User: My target is an HTH arsR-type domain-containing protein from Methylobacteriaceae: MEPSRPFASRRLLRAIEAALGRDGSITPLSLAELPKKMGVLSQEKRFLTFTFLLHAPSALTSQEIAEAIKDQHSNVLRNLHVLTAENLLVVEQDPVTSIYRYAINRITVGQIVAYFTVT

My starting design is a 90-residue minibinder: QYLRLSDEDPEEAEPMARFAINQVRYLQREDAAEGKGEGAELRVRREGRKLEVYYGDEAVFRALFDSEEFARKYFEFFRKNLKDARFIEV

Co-folded model of the target and the binder:
Amino acid sequence: MEPSRPFASRRLLRAIEAALGRDGSITPLSLAELPKKMGVLSQEKRFLTFTFLLHAPSALTSQEIAEAIKDQHSNVLRNLHVLTAENLLVVEQDPVTSIYRYAINRITVGQIVAYFTVT
Amino acid sequence: QYLRLSDEDPEEAEPMARFAINQVRYLQREDAAEGKGEGAELRVRREGRKLEVYYGDEAVFRALFDSEEFARKYFEFFRKNLKDARFIEV
Repeated sequence: MEPSRPFASRRLLRAIEAALGRDGSITPLSLAELPKKMGVLSQEKRFLTFTFLLHAPSALTSQEIAEAIKDQHSNVLRNLHVLTAENLLVVEQDPVTSIYRYAINRITVGQIVAYFTVT
Repeated sequence: QYLRLSDEDPEEAEPMARFAINQVRYLQREDAAEGKGEGAELRVRREGRKLEVYYGDEAVFRALFDSEEFARKYFEFFRKNLKDARFIEV
């Protein structure tokens, strides 16, 4: 088996599948793209932020996220920007208030799950 | 099934080991949220070139390294980063 696959626990994969509902993608993420996304998730605070958003019922502001995970707002913003740049999150801006809210990127995350379930 | 890790690609191994640590902490937080106290036993096991990390029955890392030396490097990496684990060498 030439390409290695990162190992993910069954409990984490089930949490991701539950968050996706019926919106998940079935096209596996390419092996070329996966290591970078896993590397982004290898940092503790980014992983914590990501898994918190998996369980969130709606998109949240950076302030709401910072309060929930008990981290400094500036650090949360930095990690949200990294996660968003790697397409692990989506950001939306309220057109009236200009407030930004962050949620998991259901397409990219579905591609990650599809990669792990092909084996 | 085992991740195959080579010292020719060292930038692959450390992120995968850190991802395993993050999975342990995720599982511990989930167990604590469900009122399961301290959660399950964390074990790090090396057998030659194989290195495995388990949280209870959940495997969070299984790797086959190209050499015992490389596997020992990451066994020690986990020793530093998962201090509450039971460390097992065969």

How does it sit on the target?

Expert: It has no reliably predicted placement. All structures and binding outcomes here come from evaluating computer-built interfaces, not from measurement.

User: Would Glu58Gln/Val60Ile, in the binder's fourth strand, leave binding unaffected?

Expert: No, predicted binding drops. Neither design docks convincingly, so contacts cannot explain why.

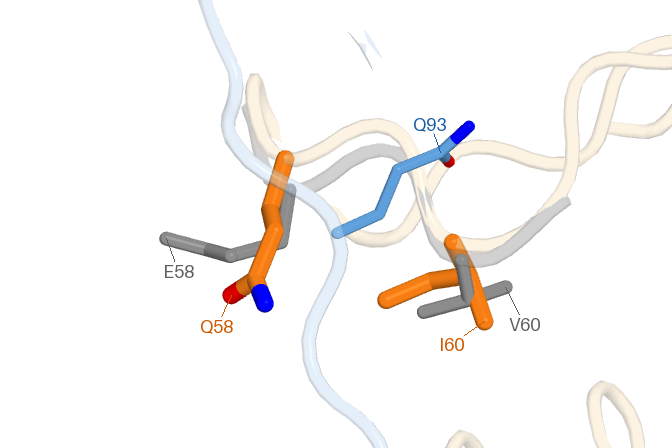
Glu58Gln/Val60Ile is overlaid near target Gln93, with old side chains gray, new ones orange and target residues blue. Each close-up shows one of several predicted models, with close polar atoms joined by dashes; the text goes by what most predictions agree on, which may be fewer bonds.

User: Would Leu27Tyr, in the first helix, be worth keeping?

Expert: No, modelled binding declines, and the placement stays uncertain.

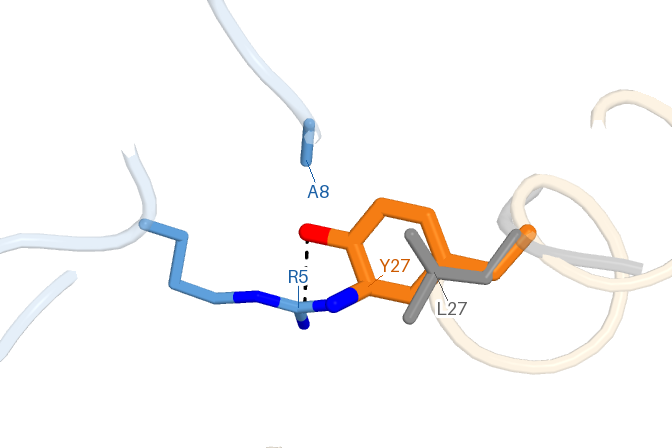
Leu27Tyr is overlaid near target Arg5 and Ala8.

User: Can Phe19Val/Asp31Tyr, in that helix, be regarded as beneficial?

Expert: No, the pair is predicted to be detrimental, with no dependable interface to interpret.

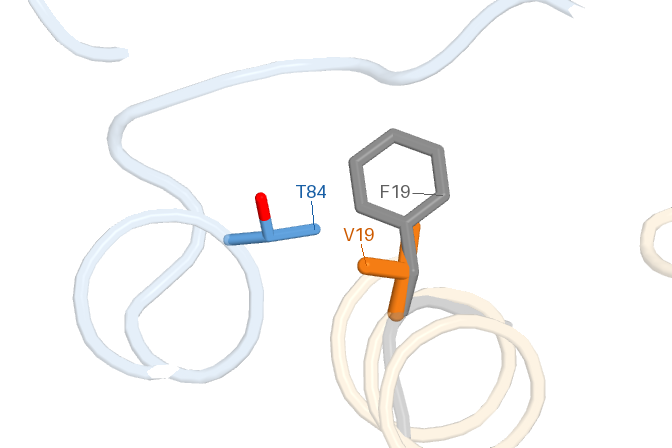
Phe19Val is overlaid near target Thr84.

User: Back on strand four, is binding indifferent to Glu58Tyr?

Expert: No, it is expected to fall, and the binder remains unsettled.

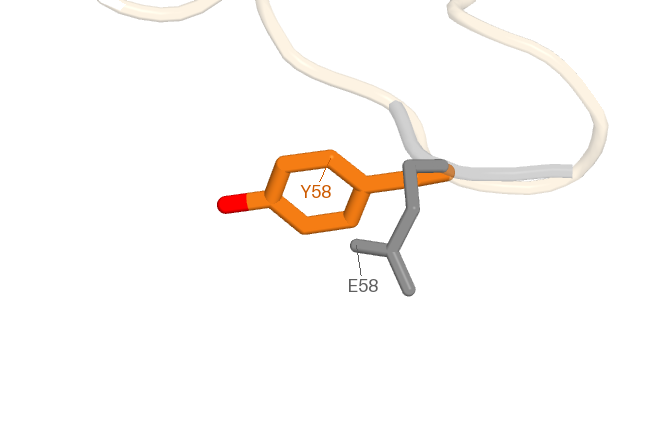
Glu58Tyr appears with no target residue close enough to draw.

User: Would Glu58Leu be worth adopting instead?

Expert: No, computed binding declines, again without a clear placement. The starting design remains the baseline.

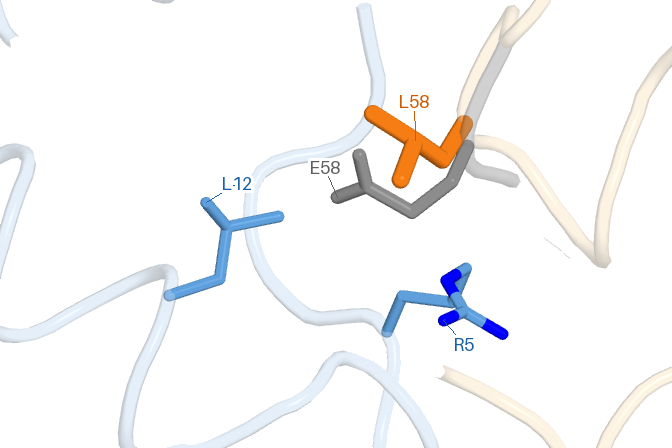
Glu58Leu is overlaid near target Arg5 and Leu12.

User: Does Ala59Pro, next along the strand, count as beneficial?

Expert: Yes, predicted binding improves, making this mutant the baseline. The binder now has a credible placement, with Pro59 against target Phe7. Proline's ring may suit that aromatic surface while restricting the binder's backbone.

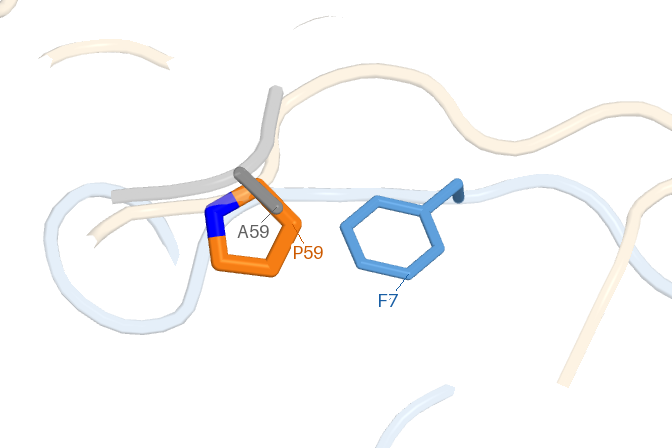
Ala59Pro is shown with target Phe7.

User: In strand one, Leu3 rests against target Arg5 and Pro6, while the helix's Glu30 grazes target Arg11 and His55. Would Leu3Thr/Glu30Leu leave binding unchanged?

Expert: No, modelled binding rises, and both join the baseline. Thr3 lies against target Arg5 and hydrogen-bonds to its backbone, Leu30 leans on target Arg11, and binder Glu12 gains a hydrogen bond to the backbone of target Ser4. A small polar residue plausibly suits the exposed loop, and leucine the arginine's hydrocarbon stem, but neither mutation can be credited alone.

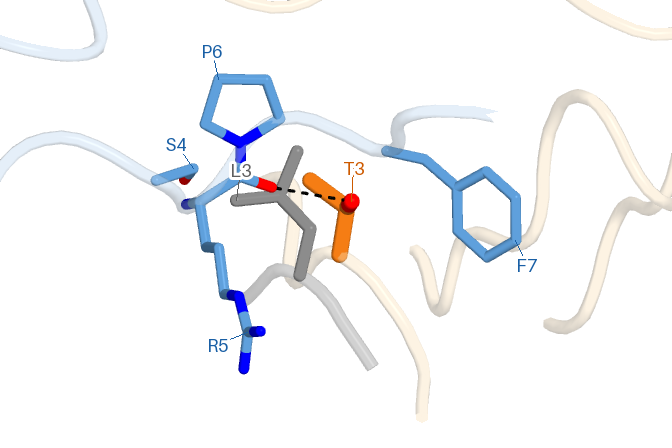
Leu3Thr is shown with target Ser4, Arg5, Pro6 and Phe7.

User: With Leu30 against target Arg11, would Leu30Thr be worth keeping?

Expert: No, predicted binding falls sharply and the docking becomes uncertain. Both leucine and glutamate allow a defined placement, so threonine may be too short, or its branching near the backbone may strain the helix.

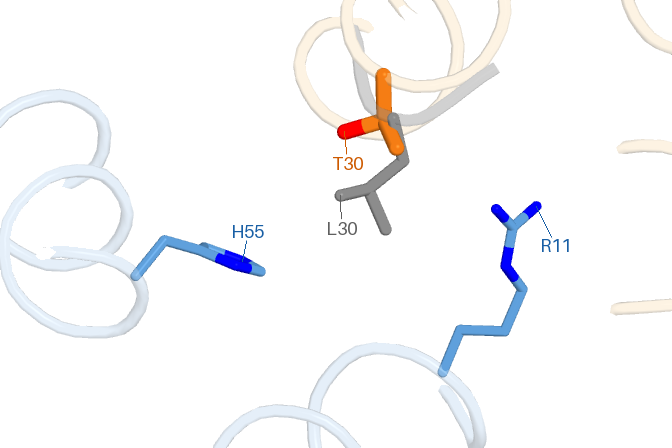
Leu30Thr is overlaid near target Arg11 and His55.

User: Glu34, further along the helix, just brushes target Arg11. Is Glu34Lys beneficial?

Expert: No, it is predicted to be very detrimental, leaving no reliable placement. Lysine probably repels the arginine that glutamate attracts.

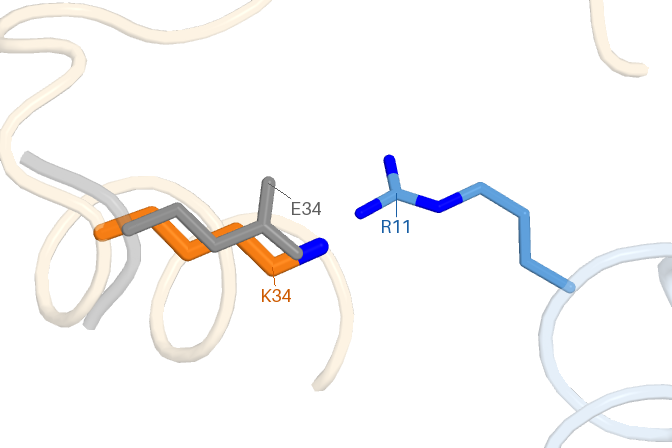
Glu34Lys is overlaid near target Arg11.

User: Phe61, in strand four, only skims target Phe7. Is it true that Phe61Ile would make no difference?

Expert: No, computed binding drops. Ile61 still skims that ring, but binder Met16 loses its packing against target Ser4, as does binder Arg62 against target Phe7. The larger Phe61 may help position other interface residues.

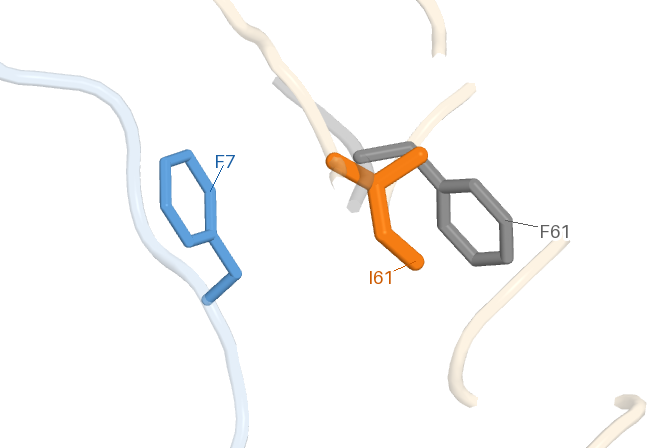
Phe61Ile is shown with target Phe7.

User: The helix's Asn22 hydrogen-bonds to the backbone of target Leu41 and Ser42 and touches target Phe47. Would Asn22Lys be worth adopting?

Expert: No, expected binding declines steeply. Lys22 lies against target Ser42, Gln43, Glu44 and Phe47, but both hydrogen bonds disappear. Binder Tyr26 gains contact with target Ala15, while binder Leu30 loses target Arg11. Extra packing apparently cannot replace the amide's bonds to backbone.

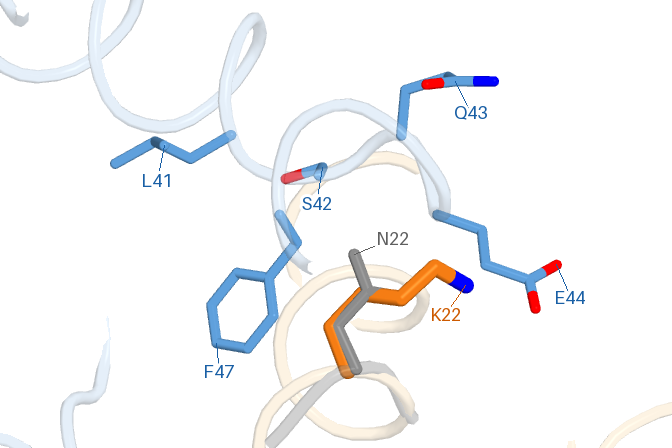
Asn22Lys is shown with target Leu41, Ser42, Gln43, Glu44 and Phe47.

User: Neighbouring Gln23 hydrogen-bonds to the target's Phe7 and Ser9 backbone and Ser9 side chain, and contacts its Ala8 and Leu12. The strand's Val60 grazes target Phe7 and Ser9. Can Gln23His/Val60Glu be considered helpful?

Expert: No, the pair is computed to be highly detrimental, and no clear docking remains. Histidine may fail to reproduce glutamine's bonds, or glutamate may bring charge into a sheltered spot.

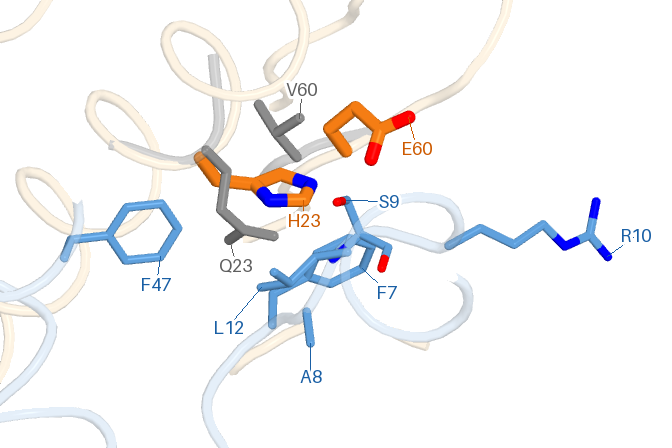
Gln23His/Val60Glu is overlaid near target Phe7, Ala8, Ser9 and Leu12.

User: The helix's Asp31 forms a salt bridge with target Arg11. Would Asp31Tyr alone leave binding unaffected?

Expert: No, predicted binding plunges, and the placement is no longer trustworthy. Losing the charge pair is the likely cause.

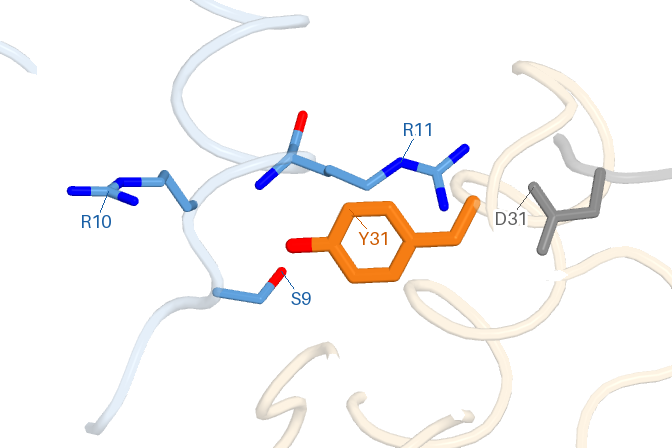
Asp31Tyr is overlaid near target Ser9, Arg10 and Arg11.

User: On the helix, Phe19 nestles against target Met38, Leu41 and Phe47, and Asn22 bonds to the target backbone at Leu41 and Ser42. Would Phe19Ala/Asn22Glu be worth keeping?

Expert: No, modelled binding is far weaker, with no settled placement. Alanine probably leaves a hydrophobic gap, and glutamate lacks asparagine's hydrogen-bond donor, though their effects cannot be separated.

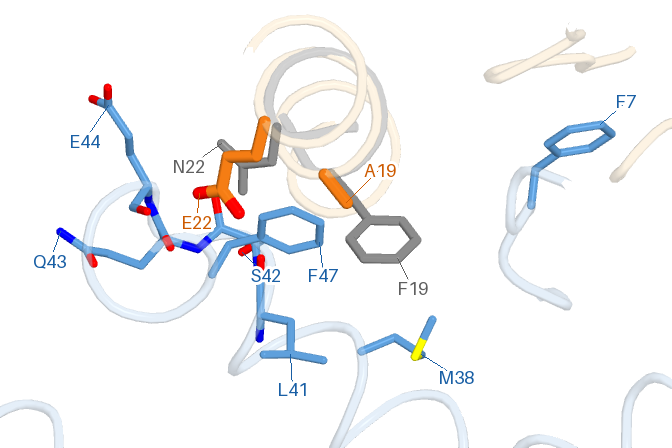
Phe19Ala/Asn22Glu is overlaid near target Met38, Leu41, Ser42 and Phe47.

User: The helix's Leu27 rests against target Arg11. Can Leu27Glu be regarded as beneficial?

Expert: Yes, the predicted gain is large, and this mutant becomes the baseline. Glu27 keeps that packing, adds a salt bridge to the arginine, hydrogen-bonds to it through its own backbone, and also bonds to target Ser9. An acid seems to suit this polar, positive patch in a way that leucine and tyrosine cannot. Binder Glu12, Phe19 and Tyr26 gain packing with target Pro3, Pro6 and His55 respectively, while binder Glu58 lets go of target Arg11.

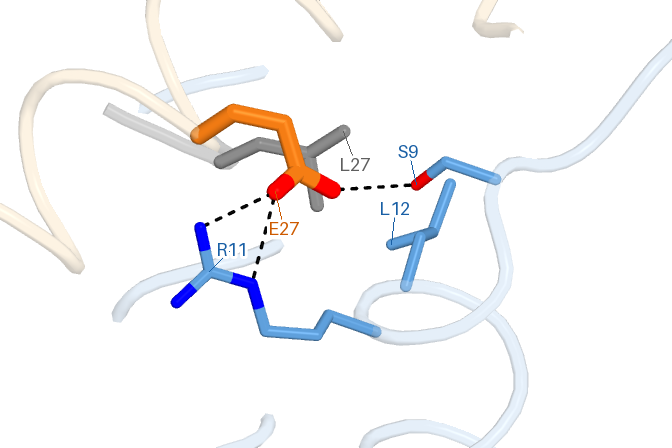
Leu27Glu is shown with target Ser9, Arg11 and Leu12.

User: Asp7, in a binder loop, has no lasting target contact, and the helix's Pro15 lightly touches target Gly39 and Ser42. Would binding stay the same with Asp7Glu/Pro15Asp?

Expert: No, it is expected to rise, and both enter the baseline. Asp15 sits against those two residues and hydrogen-bonds to target Ser42, although binder Gln23 loses its bond to the side chain of target Ser9. Glu7 still lacks a steady partner, so Asp15 is the likelier contributor, but no mutant isolates it.

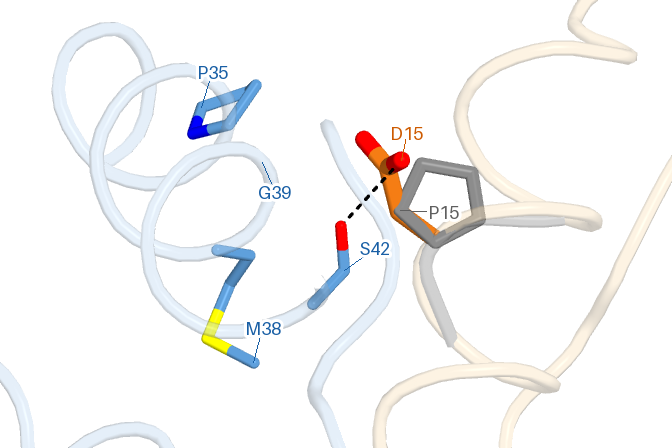
Pro15Asp is shown with target Pro35, Met38, Gly39 and Ser42.

User: In strand four, Glu58 now contacts target Ser9 and Arg10, forming a salt bridge with that arginine and a hydrogen bond to its backbone. Binder Arg62 lies against target Phe7. Would Glu58Asp/Arg62Leu be worth adopting?

Expert: No, computed binding declines sharply, and the docking becomes unreliable. Aspartate keeps the charge but may lack the reach, while leucine may lose the contact with the aromatic ring. Either could be responsible.

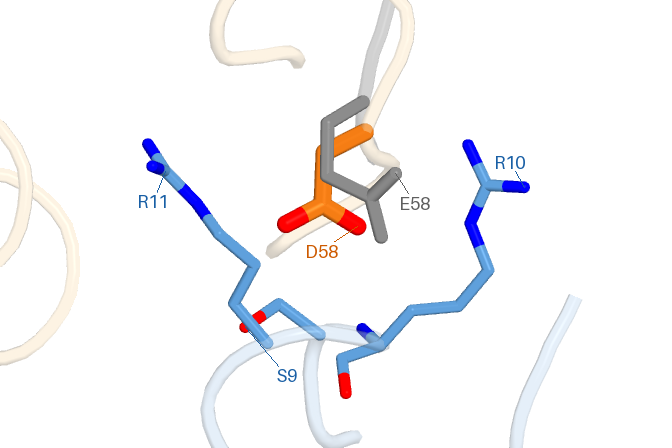
Glu58Asp is overlaid near target Ser9, Arg10 and Arg11.

User: Which design comes out best?

Expert: The one carrying Leu3Thr/Asp7Glu/Pro15Asp/Leu27Glu/Glu30Leu/Ala59Pro: QYTRLSEEDPEEAEDMARFAINQVRYEQRLDAAEGKGEGAELRVRREGRKLEVYYGDEPVFRALFDSEEFARKYFEFFRKNLKDARFIEV

It is predicted to bind far better than the start, through a confidently modelled interface.

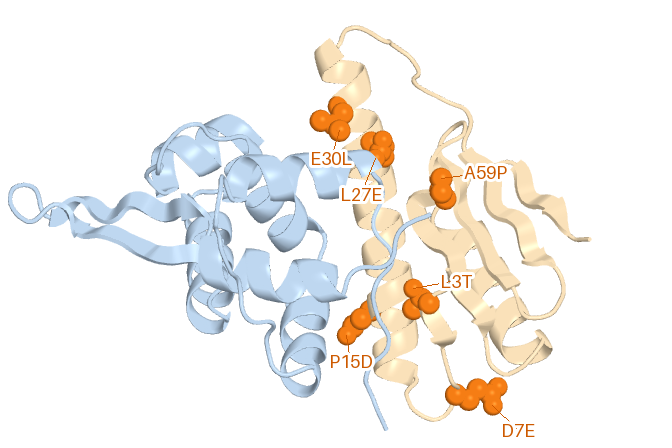
The whole final complex shows the target in pale blue, the binder in pale orange and the mutated side chains as orange spheres.

User: What does this target want from a binder?

Expert: The predictions favor a helix that surrounds target Arg11 with acids, here Glu27, Asp31 and Glu34, with Leu30 packed alongside. The same helix offers aromatic rings: Phe19 for the target's Pro6, Met38, Leu41, Phe47 and Phe116, and Tyr26 for its Leu12, Phe47, Thr51 and His55. The amides of binder Asn22 and Gln23 hold exposed target backbone, and binder Asp15 bonds to target Ser42.

Around that core, the predictions favor polar Thr3 and Glu12 against the target's N-terminal loop, Pro59 and Arg62 against its Phe7, and a long acid, Glu58, at its Arg10. They argue against removing or reversing negative charge near target Arg11, replacing the two amides, or shrinking binder Leu30, Phe61 and probably Phe19.